Side-chain changes in a nanobody designed against human BTBD19

The target is human BTB/POZ domain-containing protein 19 (BTBD19): MEPLGLVVHGKAEPFSAALRSLVNNPRYSDVCFVVGQERQEVFAHRCLLACRCNFFQRLLGTEPGPGVPSPVVLSTVPTEAFLAVLEFLYTNSVKLYRHSVLEVLTAAVEYGLEELRELCLQFVVKVLDVDLVCEALQVAVTFGLGQLQERCVAFIEAHSQEALRTRGFLELSAAALLPLLRSDKLCVDEAELVRAARSWARVGAAVLERPVAEVAAPVVKELRLALLAPAELSALEEQNRQEPLIPVEQIVEAWKCHALRRGDEARGAPCRRRRGTLPREHHRFLDLSFK

The starting nanobody, numbered sequentially rather than by an antibody scheme: EVQLVESGGGLVQAGGSLRLFCAASGFTVSDNYMAWLRQAPGKRREWVALIHTGKSTEYADSVKDRFTISRDNAKNTVSLQMNSLKPEDTAIYFCAKQGYYSRWGTYDHWGQGTQVTVSS

In silico complex, binder last:
Amino acid sequence: MEPLGLVVHGKAEPFSAALRSLVNNPRYSDVCFVVGQERQEVFAHRCLLACRCNFFQRLLGTEPGPGVPSPVVLSTVPTEAFLAVLEFLYTNSVKLYRHSVLEVLTAAVEYGLEELRELCLQFVVKVLDVDLVCEALQVAVTFGLGQLQERCVAFIEAHSQEALRTRGFLELSAAALLPLLRSDKLCVDEAELVRAARSWARVGAAVLERPVAEVAAPVVKELRLALLAPAELSALEEQNRQEPLIPVEQIVEAWKCHALRRGDEARGAPCRRRRGTLPREHHRFLDLSFK
Amino acid sequence: EVQLVESGGGLVQAGGSLRLFCAASGFTVSDNYMAWLRQAPGKRREWVALIHTGKSTEYADSVKDRFTISRDNAKNTVSLQMNSLKPEDTAIYFCAKQGYYSRWGTYDHWGQGTQVTVSS
Repeated sequence: MEPLGLVVHGKAEPFSAALRSLVNNPRYSDVCFVVGQERQEVFAHRCLLACRCNFFQRLLGTEPGPGVPSPVVLSTVPTEAFLAVLEFLYTNSVKLYRHSVLEVLTAAVEYGLEELRELCLQFVVKVLDVDLVCEALQVAVTFGLGQLQERCVAFIEAHSQEALRTRGFLELSAAALLPLLRSDKLCVDEAELVRAARSWARVGAAVLERPVAEVAAPVVKELRLALLAPAELSALEEQNRQEPLIPVEQIVEAWKCHALRRGDEARGAPCRRRRGTLPREHHRFLDLSFK
Repeated sequence: EVQLVESGGGLVQAGGSLRLFCAASGFTVSDNYMAWLRQAPGKRREWVALIHTGKSTEYADSVKDRFTISRDNAKNTVSLQMNSLKPEDTAIYFCAKQGYYSRWGTYDHWGQGTQVTVSS
């Protein structure tokens, strides 16, 4: 008769609390990180990091020389997000907050922490709102997170006017902005969308020290200028003279649609209305293409 | 030139209230993410509250339901209403702004701070 073994378990909370007490604790630490732009010192324990994370296993795999170890610089991650990653690695749990979850998600993707990434994604979806959604979309596009991207686009489609006024919108990359501008489901009029695109391009131009027209070039063809009334196109031409945004050729094509009283029937995108498109009299000639 | 000037700090008994103010110049408060941070003696600077360009606000767990961040766009100021103050709230409080394309938790400008002392 073989003796029976039984796996027994201690209480999880006291075990987790003990390991949590080591997060950023110099006691028994054998590595120091200098984290973020604030260059905050964070103390850690190689064994916990390396056994839980292949990224840290590779980063810390070089043996320190004799004497005092040199700090490891992690300049791109905010301290709060890095501490959240450490807490997760030490205790297999972490409290997530709306203000920092996108940075924790970014770190989880970059460090190859698949479980933390999925937990962050679930939390982002749960707390998604108008003020977070564009930043979440940017993260989703940057890391190819298709389900999050679809969720963010749908949210923006439902809250278009508010979302377009956020700072997160102004900070979108062209790659993240394109899915929005291609959407027929935006609840915003094209005149307002043109203004939003100009505001977006101005912020990029100021920060990148590039002309507005150069920043806007990747996205402006998605603006459906044929939906604008003649007076609105004329106003756009005046604004474009003072601050170039849209190539003259694109404005000319919109005038041709008015003069010929026809939409772009071959593809439909430049004249196809969006959910929020306000009616104009010339839209009668475009309606035949979509009924 | 961007400047942030905090005021309203002082000595208060535990359970009391204070309202901090941050006067901003050189930029528009409503176009930026604005935050309050604090630094207790011997501790690192920690985030307290954030207000987005929209309506959203967020708070550290230690101050949630006791502190309220708000802004006054006409005066270009941010304020922090602090209720039910505890001795552990004793710190220098800083107002900060986050620049465009900055990651959360990074700030490009902040003021000199205002001292809040909570006595038992």

All structures and outcomes described here are computed predictions, not measurements.

1. The first design changes two of the binder's CDR3 residues, Tyr100 to Ile and Trp104 to Asn. Tyr100 rests against the target's Arg167, Leu170, Glu171 and Val203. Trp104 lies against the target's Glu80, His99 and Ser100, with hydrogen bonds to the His99 backbone and, from its own backbone, to Glu103. The calculation disfavors the pair, so the starting sequence stays. No reliable binding arrangement emerges. The smaller side chains probably cannot cover the same surface as the rings, though either change could be responsible.

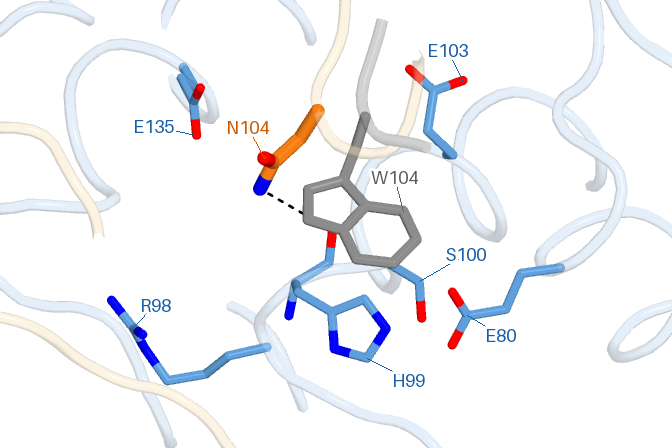
Trp104 to Asn, with the old side chain in gray, the new one in orange and target residues, including Glu80, His99 and Glu103, in blue. Throughout, dashed lines are the polar contacts of just the one model drawn; the text counts only contacts that most of the models share.

2. Next come His52 to Asp in CDR2 and Gln98 to Glu in CDR3. His52 sits against the target's Arg98 and Asp131 and hydrogen-bonds to that arginine, while the binder's Gln98 bonds through its backbone to target Arg167. Predicted affinity falls, and neither change is kept. The nanobody cannot be placed with confidence. Repulsion between the new Asp52 and target Asp131 is one possible cause.

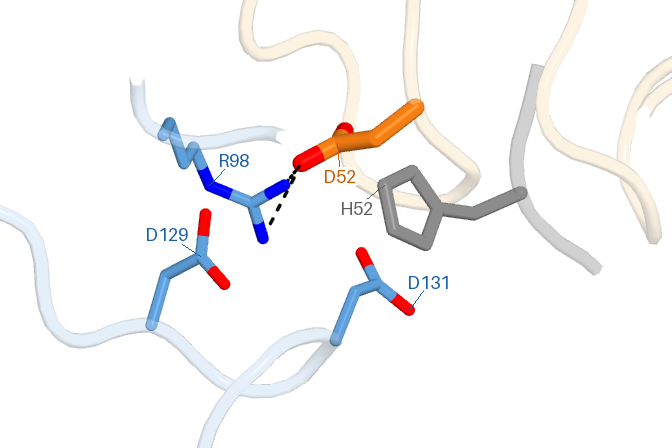
His52 to Asp, with the target's Arg98, Asp129 and Asp131.

3. This design combines His52 to Lys with Glu58 to Asp, both in CDR2. His52 touches target Arg98 and Asp131, and Glu58 forms a salt bridge with the same arginine and hydrogen-bonds to target His99. The combination is predicted to destabilize the complex and is dropped. There is no dependable structure to inspect, but a flexible, positive lysine may be a poor substitute for a ring beside an arginine.

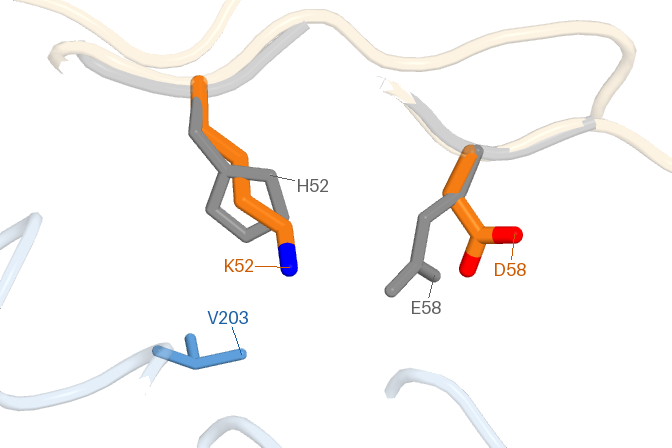
Glu58 to Asp and His52 to Lys, with the old binder overlaid on the new pose and target Val203 drawn.

4. The changes here are His52 to Tyr and Thr53 to Ser. The histidine contacts target Arg98 and Asp131, and the threonine leans on target Arg167. Predicted affinity rises sharply, making this the best design so far. Tyr52 keeps the histidine's contacts, including the hydrogen bond, and Ser53 bonds to the backbone of target Arg167. The binder's Trp104 loses touch with target Ser100. A larger ring may fill the space better while the smaller serine reaches the backbone more easily, but the gain belongs to the pair.

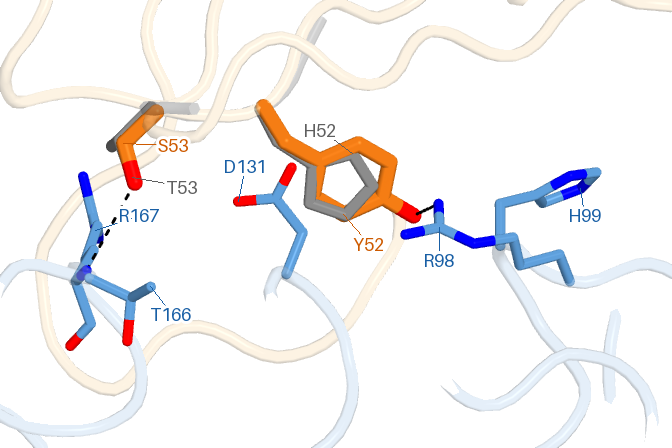
His52 to Tyr and Thr53 to Ser, with target residues including Arg98, Asp131 and Arg167.

5. From that design, Tyr52 to Phe is paired with Ser53 to Thr. The outgoing residues hydrogen-bond to the target's Arg98 side chain and Arg167 backbone, respectively. The calculation strongly disfavors this design, so Tyr52 and Ser53 remain. The binding geometry becomes too uncertain to read. Because Thr53 is compatible with a defined interface in the starting nanobody, the missing tyrosine hydroxyl is the likelier cause.

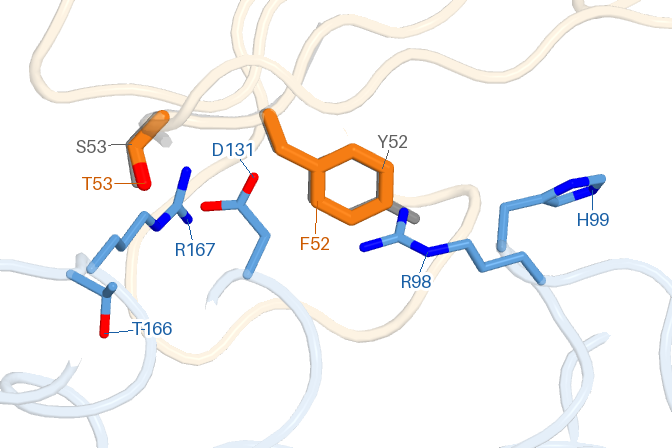
Tyr52 to Phe and Ser53 to Thr, with target residues including Arg98, Asp131 and Arg167.

6. A single CDR1 change, Asn32 to Asp, replaces a residue that hydrogen-bonds to target Arg167. Predicted affinity falls slightly, and Asn32 is retained. The aspartate makes a salt bridge with that arginine, but packing is lost between binder Arg44 and target Gln40 and between binder Trp104 and target Glu103. The new charge pair may not repay those losses and the cost of stripping water from a carboxylate.

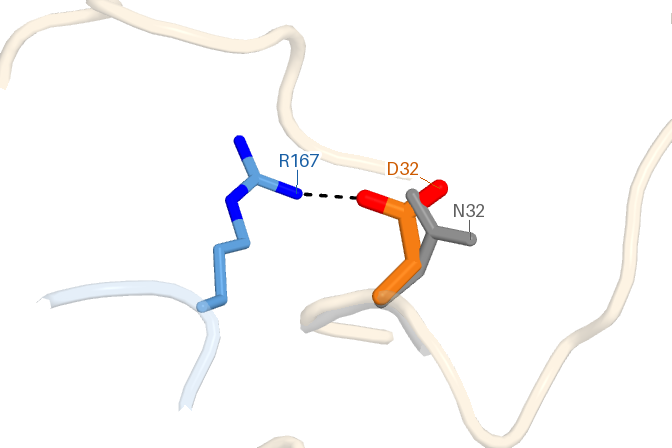
Asn32 to Asp, with the target's Arg167.

7. Tyr52 to Phe is now made alone, removing the hydroxyl from the ring that lies against target Arg98 and Asp131. This is predicted to destabilize the complex greatly, and the tyrosine stays. Even with Ser53 present, the nanobody has no trustworthy placement. The hydroxyl therefore seems important here, perhaps because a polar-tipped ring suits these charged neighbors better than a purely nonpolar one.

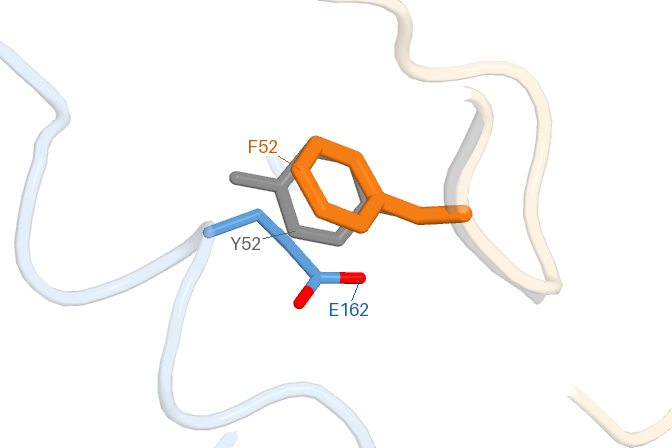
Tyr52 to Phe, with the old binder overlaid on the new pose and target Glu162 drawn.

8. Glu58 to Asp, also made alone, shortens the side chain that forms a salt bridge with target Arg98 and hydrogen-bonds to target His99 and to both residues' backbones. The calculation favors it, and it becomes the best design so far. Asp58 keeps the salt bridge and the packing against both residues but gives up those hydrogen bonds. Nearby, the binder's Lys55 backbone gains a bond to target Asp131, and its Ser56 gains one to target Asp129, so the shorter acid may let CDR2 settle more comfortably. Binder Tyr52 loses its hydrogen bond to target Arg98, which suggests that this bond alone does not explain the preference for tyrosine.

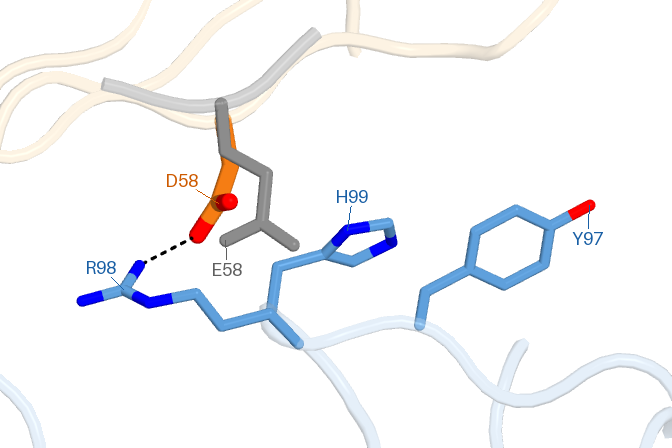
Glu58 to Asp, with the target's Tyr97, Arg98 and His99.

9. With Asp58 carried forward, this design adds Tyr59 to Gln and Trp104 to His. Tyr59 only grazes target His99, while Trp104 rests on target Glu80 and His99 and bonds through its backbone to target Glu103. Predicted affinity is essentially unchanged, and the pair is not adopted. Gln59 makes no lasting contact. His104 preserves the backbone bond and adds a hydrogen bond to target Glu135, while CDR2 both gains and loses bonds. The new polar contacts may roughly offset the lost tryptophan packing.

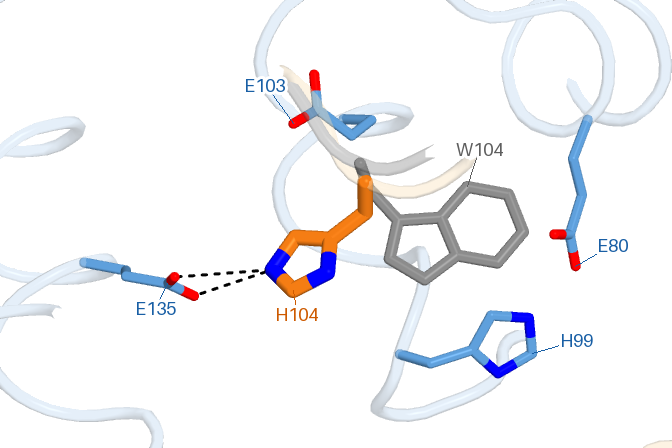
Trp104 to His, with the target's Glu80, His99, Glu103 and Glu135.

10. Asp58 to Thr puts a neutral, branched side chain in place of the acid that pairs with target Arg98 and touches target His99. Predicted affinity falls steeply, so Asp58 stays. The calculation finds no convincing way to seat the nanobody. Since both Glu and Asp can form the salt bridge, the lost charge is the likely reason, although threonine's branching could also interfere.

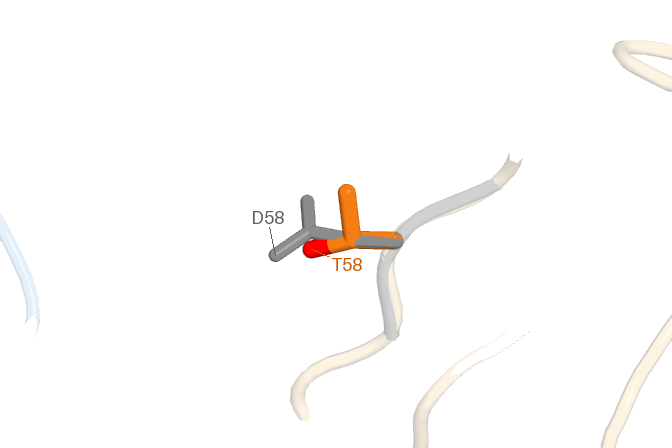
Asp58 to Thr, with the old binder overlaid on the new pose and no target residue near enough to draw.

11. In CDR3, Tyr101 to Met accompanies Tyr107 to Asn. Tyr101 lies across the target's Glu171, Val203 and Val207 and bonds to Glu171 through its own backbone, whereas Tyr107 has no consistent target contact. The design is heavily disfavored by the calculation and is set aside. Met101 keeps the backbone bond but no longer reaches Val203, and Asn107 merely brushes target Glu38. Among other shifts, binder Lys55 loses its bond to target Asp131. A flat ring may cover the valines better than methionine does, though Tyr107 could also be supporting the loop's shape.

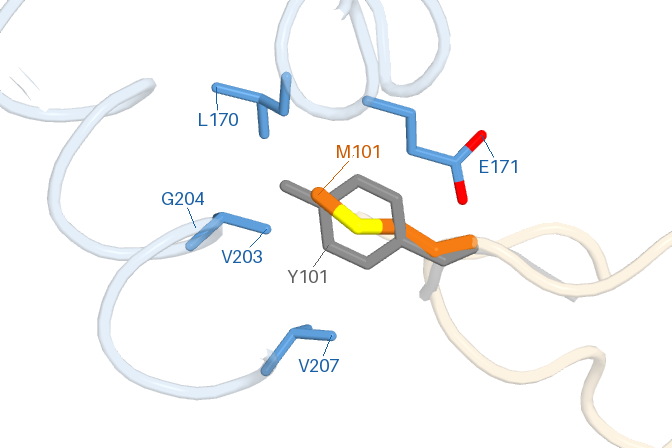
Tyr101 to Met, with target residues including Glu171, Val203 and Val207.

12. This design makes Lys55 to Gly and Tyr101 to Phe. Lys55 meets target Asp131 only through a backbone hydrogen bond, and Tyr101 covers target Glu171, Val203 and Val207. Together the changes are predicted to stabilize the complex, giving a new best design so far. Both new residues keep the old contacts. The binder's Tyr100 and Trp104 gain packing against target Leu170 and Glu103, respectively, while its Ser56 loses some contact with target Asp129 and Asp131. Glycine may ease the CDR2 turn and phenylalanine may better suit the nonpolar valines, but their contributions cannot be separated.

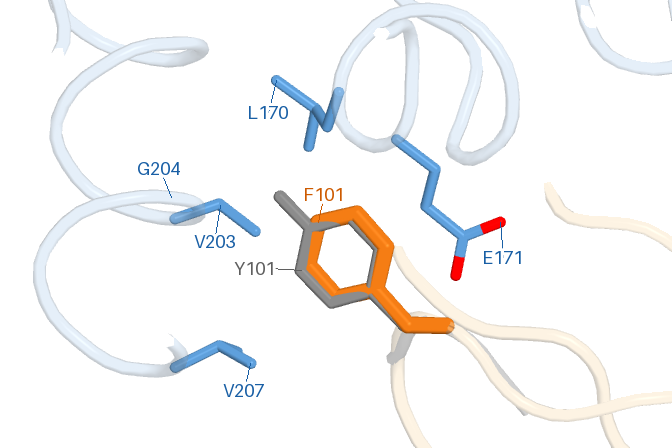
Tyr101 to Phe, with target residues including Glu171, Val203 and Val207.

13. Building on those changes, Ser53 to Trp is combined with Tyr100 to Met. Ser53 bonds to the backbone of target Arg167, and Tyr100 contacts target Arg167, Leu170, Glu171 and Val203. A large fall in predicted affinity follows, and both changes are discarded. Trp53 rests against target Arg165 and Thr166 without the serine's hydrogen bond, and Met100 touches only Arg167 and Glu171. New hydrogen bonds elsewhere apparently fail to compensate for the lost bond and hydrophobic coverage.

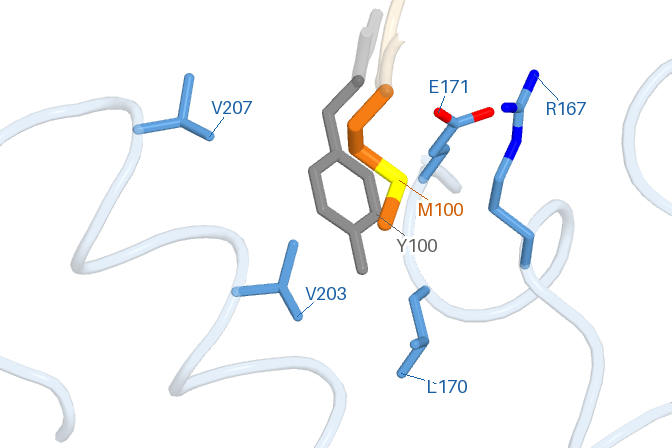
Tyr100 to Met, with target residues including Arg167, Leu170, Glu171 and Val203.

14. Phe101 to Tyr is made together with Thr106 to Asp. Phe101 sits on target Glu171, Val203 and Val207, and Thr106 touches target Gln37. The pair is predicted to destabilize the complex severely and is not kept. No reliable arrangement is available to explain why. Tyr101 fits well-defined interfaces in earlier designs, so suspicion falls mainly on the new charge at binder position 106, although that change is never tested alone.

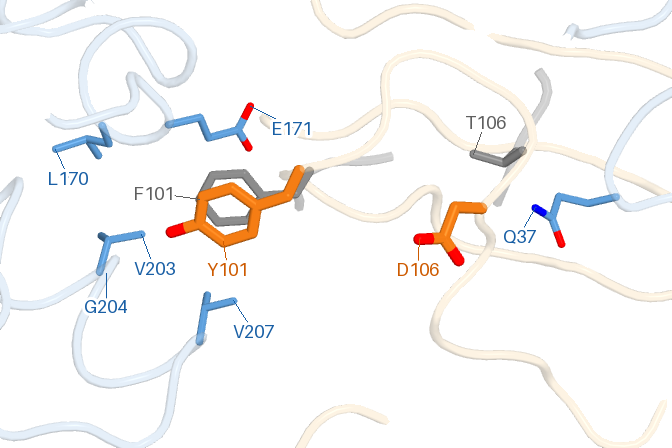
Phe101 to Tyr and Thr106 to Asp, with target residues including Gln37, Glu171, Val203 and Val207.

The best design overall is design 12, which carries His52 to Tyr, Thr53 to Ser, Lys55 to Gly, Glu58 to Asp and Tyr101 to Phe. The calculation strongly favors it over the starting nanobody and models its interface with confidence.

Its sequence is: EVQLVESGGGLVQAGGSLRLFCAASGFTVSDNYMAWLRQAPGKRREWVALIYSGGSTDYADSVKDRFTISRDNAKNTVSLQMNSLKPEDTAIYFCAKQGYFSRWGTYDHWGQGTQVTVSS

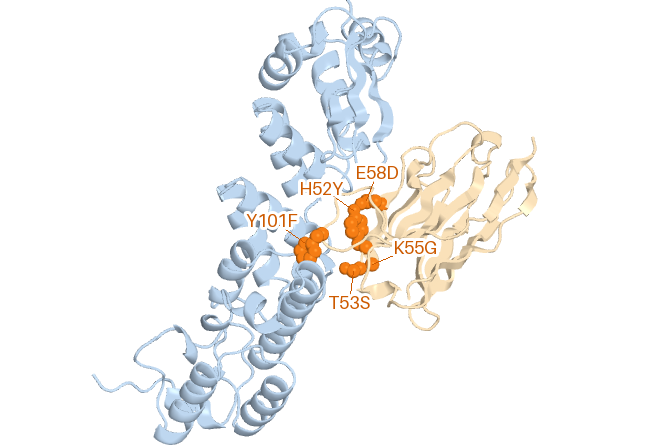
The whole final complex, with the target in pale blue, the binder in pale orange and the side chains that differ from the start as orange spheres.

Against this target, the predictions favor a CDR2 that complements the charged patch around target Arg98, His99 and Asp131. The clearest evidence, from single changes, supports an acid at binder position 58, preferably Asp, and Tyr over Phe at 52. Paired changes also support a small hydrogen-bonding residue at 53 and Gly at 55, where the contact comes from the backbone.

In CDR3, the predictions favor aromatic rings at 100 and 101 to cover the target's Leu170, Val203 and Val207. Binder position 104 looks more adaptable, with His tolerated in one paired design. The binder's Tyr33, Ser56, Asp61 and Arg103 also make polar contacts, including those to target Glu135, Asp131, Lys95 and Glu103, respectively, but they are never varied.

The changes most clearly disfavored are Phe at 52 and neutral Thr at 58, and Asp at 32 carries a slight predicted cost despite its salt bridge. On the weaker evidence of paired changes, the predictions also argue against Asp or Lys at 52, a bulky residue at 53, nonaromatic side chains at 100 or 101, and Asp at 106.